User: The target is NreC, an oxygen regulatory protein from Bacillota.

Target sequence: MLFDPGVTVKIVKAFNSINNEKQDKVEKDNDKLELLTAREKEVAKLIATGKSNKEICNLLFLTEGTVKNYVTRILEKLELNSRTELAVFISKGDI

Starting nanobody, numbered sequentially along the chain: QVQLVESGGGVVQAGGSLRLSCAASGSSISLYNTAWYRQAPGNVRRLVAAISAVDGATNYEDSVRGRFTISRDNAENTVSLQMNSLKPEDTAIYYCNVKRWDERRGPILDSWGQGTQVTVSS

Modelled complex:
Amino acid sequence: MLFDPGVTVKIVKAFNSINNEKQDKVEKDNDKLELLTAREKEVAKLIATGKSNKEICNLLFLTEGTVKNYVTRILEKLELNSRTELAVFISKGDI
Amino acid sequence: QVQLVESGGGVVQAGGSLRLSCAASGSSISLYNTAWYRQAPGNVRRLVAAISAVDGATNYEDSVRGRFTISRDNAENTVSLQMNSLKPEDTAIYYCNVKRWDERRGPILDSWGQGTQVTVSS
């Protein structure tokens, strides 16, 4: 039977707390995305789709050095530590 | 489909200037990252200059920086390459290339013009 009101209230409170924390994180992450220039967003999206630096160079007409600099700046602005974290972050963002 | 026609090539003496034009039809040039490439006889095609669709940022190969200027004119639907202080080593066929990429579909356009010959005599 699923009619223990005390358990139901705890489950609902935990669910709401988890949802509120996830919503706050998404809004904070979207605020960080606004720190990116249009070109930086373009590079970040390509990384999220699995493009290599060479592929990015070809698609955007950039040098490998320039792409590396973009990746460094994007990681700094988003407070991320790796290309993998960036790919995950962008895959969940709205850009 | 976008189609590209290069013009403005010709023969010029060293130290001279030329302006190349890449005219687009079938689509707005403003939607594409646009570049000029050049190919000297017996060599691979190499990037010369590019202009970004999203913010108009430009980049140049080192040997042309300060001498060449890429610009976009949305009203005329063209991208131009102003080439000043030309040298014999600038002699090549110059090609216009546009690229566009979509995160859901991947590369959706990679289109080239026919090329225009630039010859710089000493």

Expert: Every structure and binding outcome discussed here is a computational prediction, not a measurement.

User: What does N97M do in the binder's CDR3, where Asn97 rests against the target's Phe61?

Expert: Predicted binding is reduced, and the model cannot place the mutant with confidence. Methionine is longer than asparagine and may crowd the ring.

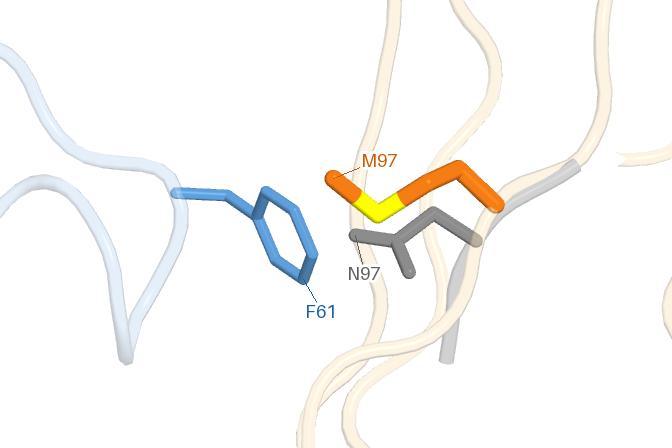
N97M beside the target's Phe61, with the old side chain gray, the new one orange and target residues blue. Throughout, dashed lines are the polar contacts of just the one model drawn; the description keeps to bonds found in a majority of the models.

User: Lys99, also in CDR3, lies against the target's Asn58, Leu59 and Phe61. What about K99W?

Expert: Predicted affinity decreases sharply, and no reliable pose emerges. Tryptophan replaces a flexible, charged chain with a broad, rigid ring system, and either difference could matter.

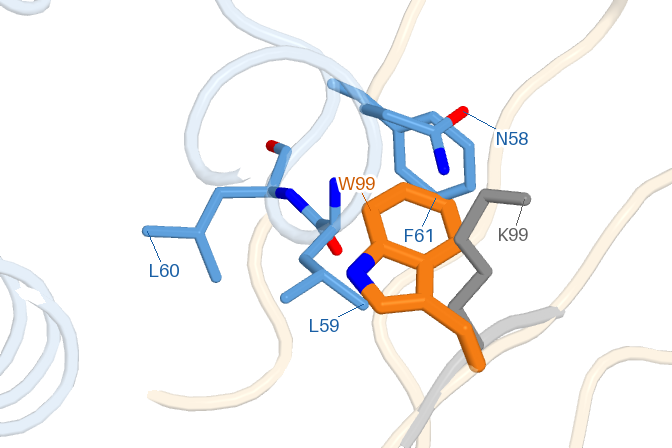
K99W laid onto the baseline pose, near target residues Asn58 to Phe61.

User: And K99Q, at the same spot?

Expert: It too scores far below the baseline, with its placement uncertain. Glutamine is flexible and polar, so bulk alone is an unlikely explanation. Lysine's reach or positive charge may be needed.

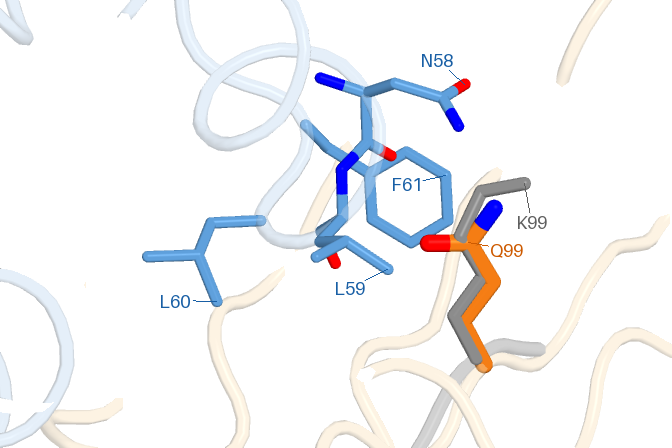
K99Q laid onto the baseline pose, near target residues Asn58 to Phe61.

User: In CDR2, Asp55 only grazes the target's Arg39. How does D55E fare?

Expert: The mutant is much less likely to bind, by the model, and has no trustworthy pose. A longer acid might reach the arginine, but could also bring its charge closer to the target's Glu42.

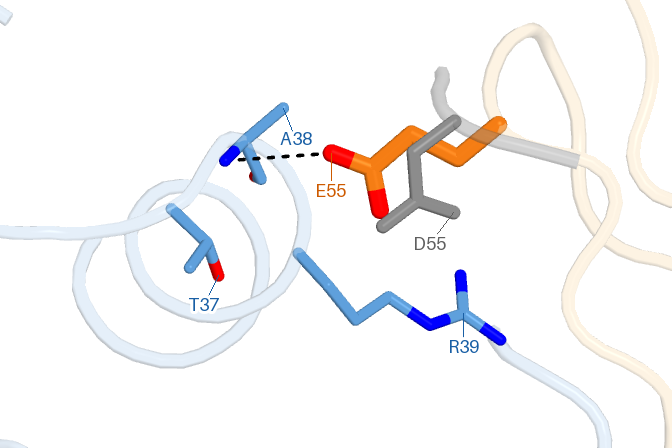
D55E with the target's Thr37, Ala38 and Arg39.

User: What if K99F replaces the binder lysine that meets the target's Asn58, Leu59 and Phe61?

Expert: It is predicted to bind worse, though the drop is smaller than with tryptophan or glutamine. The pose is again unresolved. A ring may recover some nonpolar contact without replacing the charged tip.

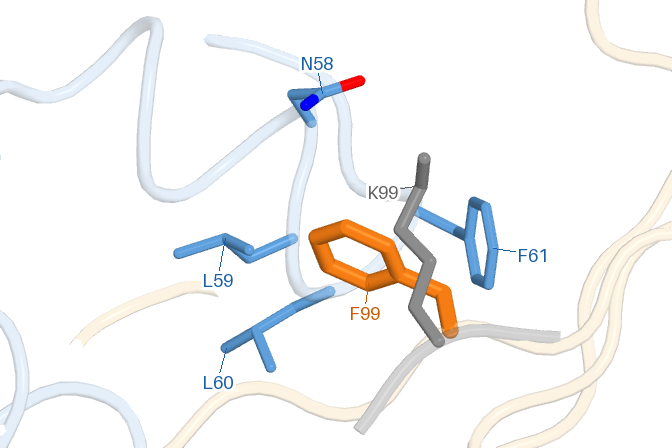
K99F laid onto the baseline pose, near target residues Asn58 to Phe61.

User: And K99R, facing those same three residues?

Expert: Predicted binding is essentially unchanged, so the baseline keeps lysine. Arginine retains all three contacts and hydrogen bonds to the backbone of the target's Asn58. The position seems to suit a long, positive side chain, whose stem can lie along nonpolar neighbors.

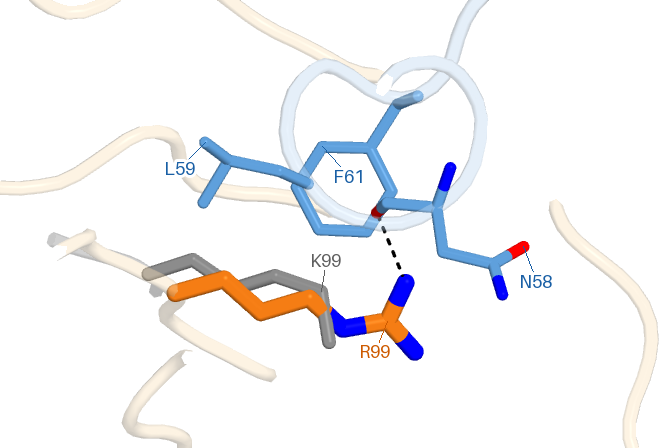
K99R with the target's Asn58, Leu59 and Phe61.

User: The binder's Asn59, in CDR2, hydrogen bonds to the target's Phe61 backbone. Its Trp101, in CDR3, covers the target's Lys45, Leu46, Thr49 and Leu59. What happens with N59F plus W101V?

Expert: The pair scores below the baseline and yields no dependable pose. Phenylalanine's side chain cannot make that hydrogen bond, and valine covers less surface, but their effects cannot be separated.

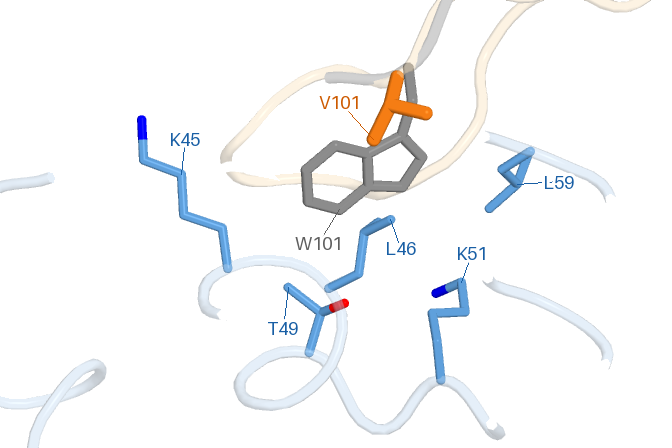
W101V with the target's Lys45, Leu46, Thr49, Lys51 and Leu59.

User: Thr34 in CDR1 just brushes the target's Phe61, while Ser52 in CDR2 hydrogen bonds to the target's Arg39. What do T34V and S52E do together?

Expert: Predicted affinity decreases greatly, and the model settles on no convincing arrangement. Glutamate could be too large or too near the target's Glu42, although the valine may contribute as well.

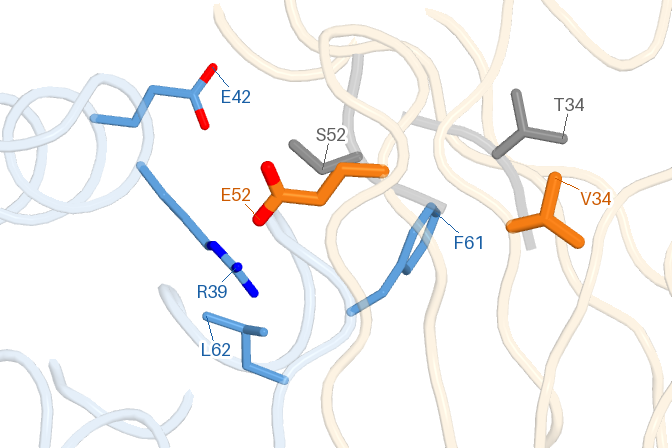
S52E and T34V with the target's Arg39, Glu42, Phe61 and Leu62.

User: Val54 in CDR2 sits against the target's Ala38 and Glu42. How about V54E?

Expert: This mutant is predicted to bind far worse, and its position on the target is unclear. It probably trades a compact nonpolar contact for repulsion between two glutamates.

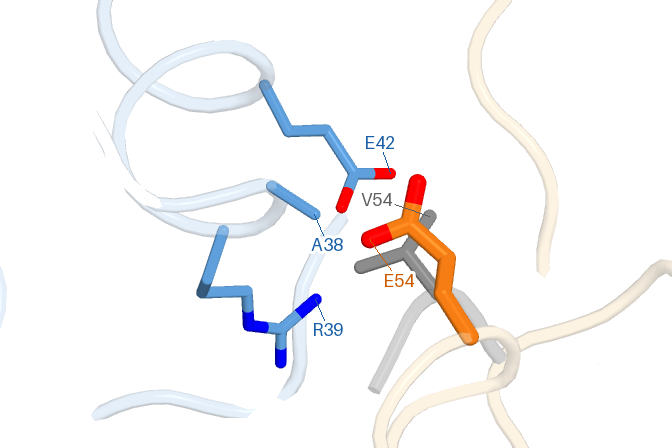
V54E laid onto the baseline pose, near the target's Ala38, Arg39 and Glu42.

User: What does D55S do to the binder aspartate that skims the target's Arg39?

Expert: Predicted binding is improved, and this mutant becomes the baseline. Ser55 nestles against the target's Ala38 and Glu42 and hydrogen bonds to the glutamate. Replacing an acid with a small hydroxyl plausibly lets the loop settle there.

The binder's Ser52 also gains a hydrogen bond to Glu42, its Ala57 meets the target's Arg39, and its Asn59 reaches the target's Leu62. In exchange, the binder's Asn97 loses the target's Phe61, and its Lys99 loses the target's Asn58 and Leu59.

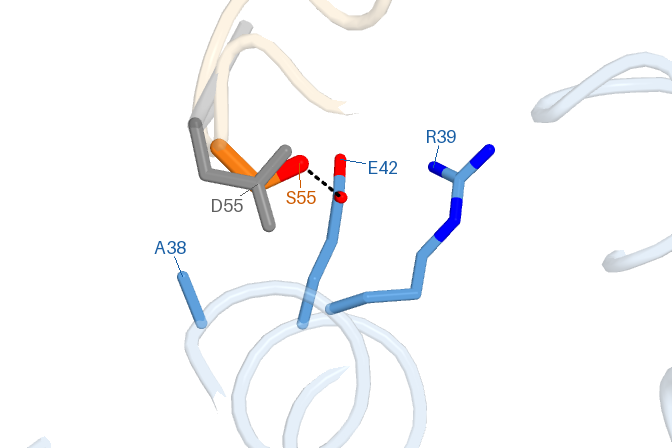
D55S with the target's Ala38, Arg39 and Glu42, the old binder laid onto the new pose.

User: The binder's Asn59 now hydrogen bonds to the target's Arg39 and Phe61 backbone, and touches its Leu62. What about N59M?

Expert: It scores far below the baseline, with no pose to rely on. Methionine lacks the amide, so losing those hydrogen bonds is the likely cost.

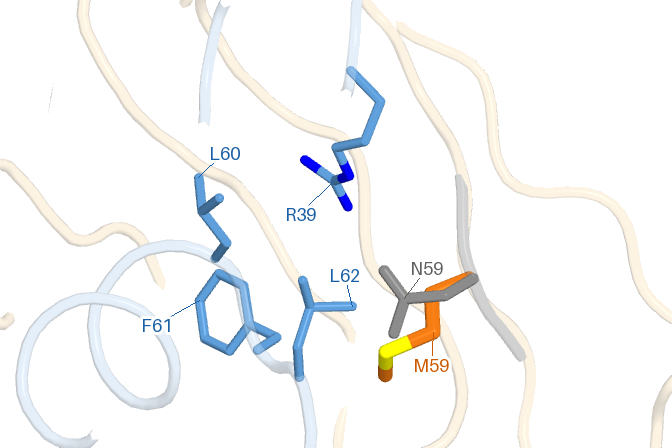
N59M laid onto the baseline pose, near the target's Arg39 and Leu60 to Leu62.

User: And N59I at that position, combined with S55P, at the binder serine that contacts the target's Ala38 and Glu42?

Expert: By the model, binding is much less likely, and the pose is undetermined. Both mutations remove hydrogen-bonding side chains, and proline also constrains the loop. Neither can be singled out.

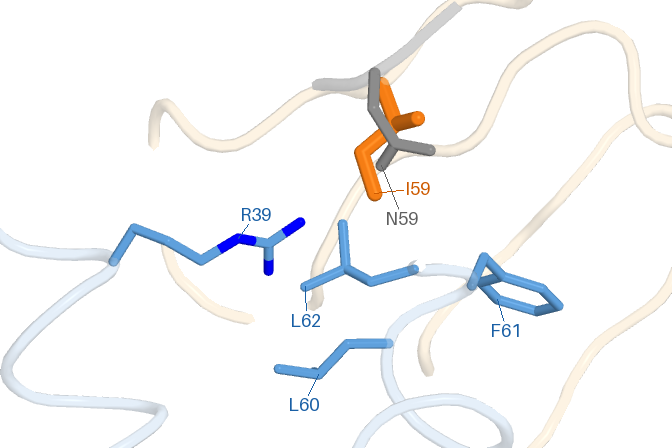
N59I laid onto the baseline pose, near the target's Arg39 and Leu60 to Leu62.

User: In this baseline, Trp101 rests on the target's Lys51 and Leu59, while Glu103, also in CDR3, has no consistent target contact. What comes of W101L with E103S?

Expert: Predicted affinity increases, and both mutations are carried forward. Leu101 keeps the same two partners, and Ser103 still has none. The backbone of the binder's Arg104 gains a hydrogen bond to the target's Lys51, and the binder's Asn97 returns to the target's Phe61. A smaller nonpolar side chain, one less negative charge, or both may help the loop fit.

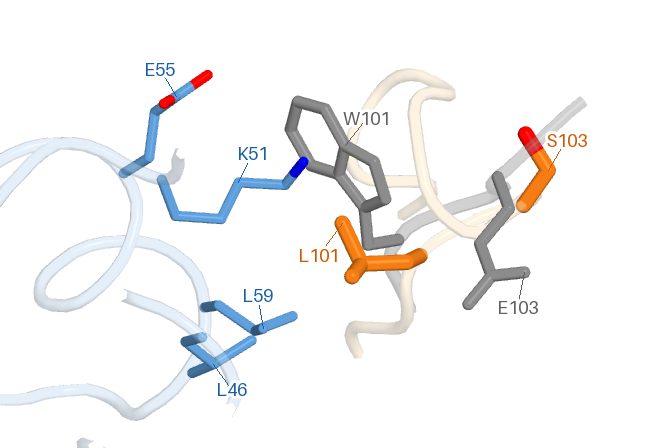
W101L and E103S with the target's Leu46, Lys51, Glu55 and Leu59.

User: The binder's Ser55 touches the target's Ala38 and hydrogen bonds to its Glu42. What does the reversal S55D do?

Expert: Predicted binding is reduced, so serine stays. Aspartate still touches Ala38, but the Glu42 hydrogen bonds from binder positions 52 and 55 disappear. The binder's Ala57 also leaves the target's Arg39, and its Asn59 leaves the target's Leu62. New CDR3 contacts with the target's Lys51, Glu55 and Asn58 do not compensate. This supports the idea that Glu42 disfavors a neighboring acid.

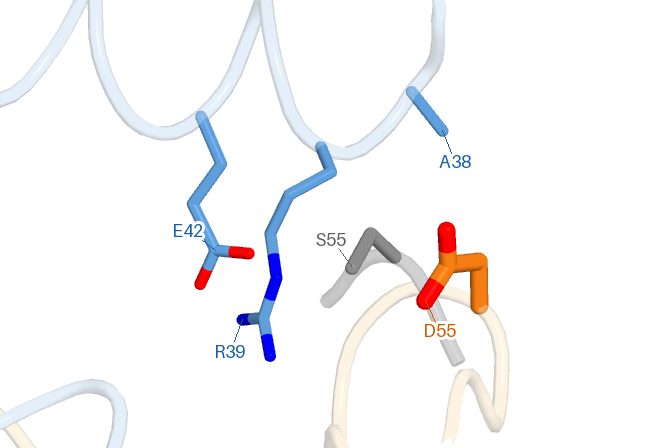
S55D with the target's Ala38, Arg39 and Glu42.

User: What about L101F, where the binder's leucine meets the target's Lys51 and Leu59?

Expert: It is predicted to bind much worse, and the model cannot position it reliably. Leucine's branched shape may suit the present loop better than a flat ring. Size alone is a poor explanation, since earlier baselines accommodate tryptophan here.

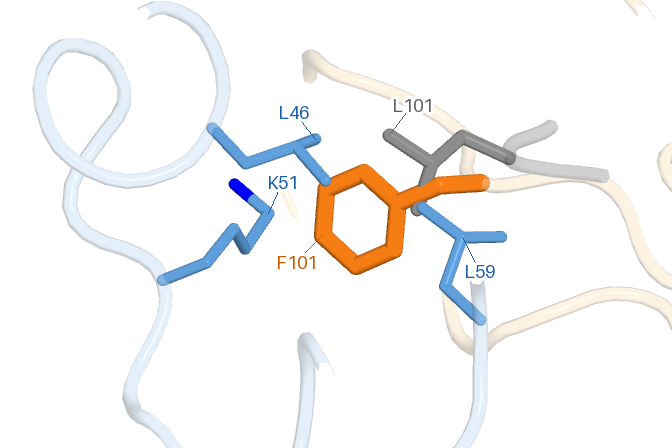
L101F with the target's Leu46, Lys51 and Leu59.

User: Asp110 in CDR3 makes no lasting contact with the target. What is the effect of D110S?

Expert: The mutant scores above the baseline and replaces it. Ser110 makes no steady contact either, so the contacts do not explain the gain. An effect on loop shape or overall charge is possible.

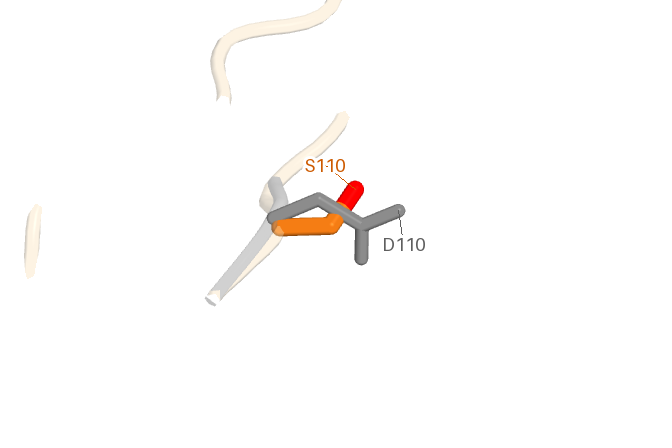
D110S, with no target residue close enough to be drawn.

User: Ala35 in CDR1 sits against the target's Phe61. How does A35W do?

Expert: Predicted affinity decreases steeply, with no credible pose. Alanine's small methyl group probably leaves room for Phe61 that tryptophan would fill.

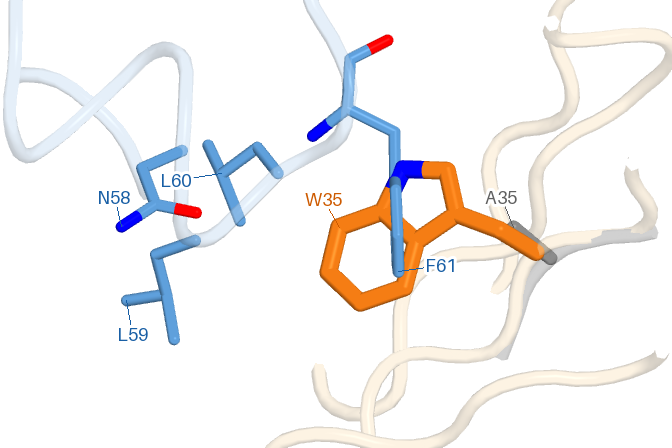
A35W laid onto the baseline pose, near target residues Asn58 to Phe61.

User: Which design is best overall?

Expert: The one carrying D55S, W101L, E103S and D110S. It is predicted to bind far better than the starting nanobody, although confidence in its interface is only moderate.

Its sequence is: QVQLVESGGGVVQAGGSLRLSCAASGSSISLYNTAWYRQAPGNVRRLVAAISAVSGATNYEDSVRGRFTISRDNAENTVSLQMNSLKPEDTAIYYCNVKRLDSRRGPILSSWGQGTQVTVSS

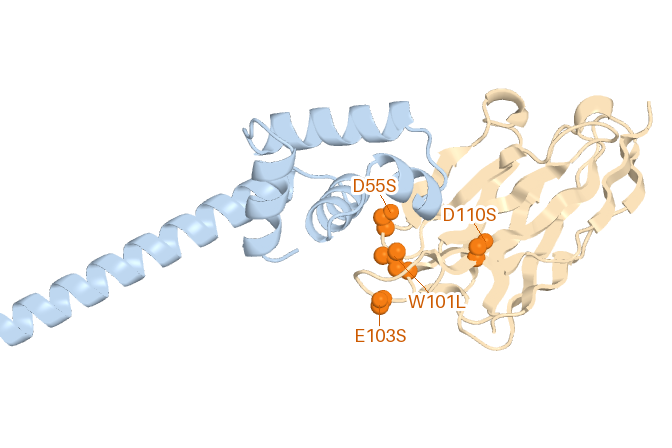
The final complex, with the target pale blue, the binder pale orange and side chains that differ from the start as orange spheres.

User: What does this target want from a binder?

Expert: The predictions favor a pocket for the target's exposed loop residue Phe61, lined by the binder's Asn33, Ala35, Tyr37, Leu47, Ala50, Asn97 and Lys99. Alanine at 35 and asparagine at 97 do better than the larger replacements tried. The binder's Asn59 adds a hydrogen bond to the Phe61 backbone, and every mutant making that position nonpolar fares worse.

Against the helix bearing the target's Ala38, Arg39 and Glu42, they favor small, uncharged CDR2 residues: Ser52 and Ser55 to hydrogen bond with Glu42, and Val54 and Ala57 for close packing.

In CDR3, they favor lysine or arginine at 99, beside the target's Asn58 and Leu59, and leucine over phenylalanine at 101, beside its Lys51 and Leu59. The binder's Arg104 and Ile108 extend this patch. Serine is favored over aspartate at 110 and may help at 103, though that mutation is never tested alone.

The predictions argue against acids facing the target's Glu42, extra bulk around its Phe61, and loss of the binder's amide at 59 or positive side chain at 99.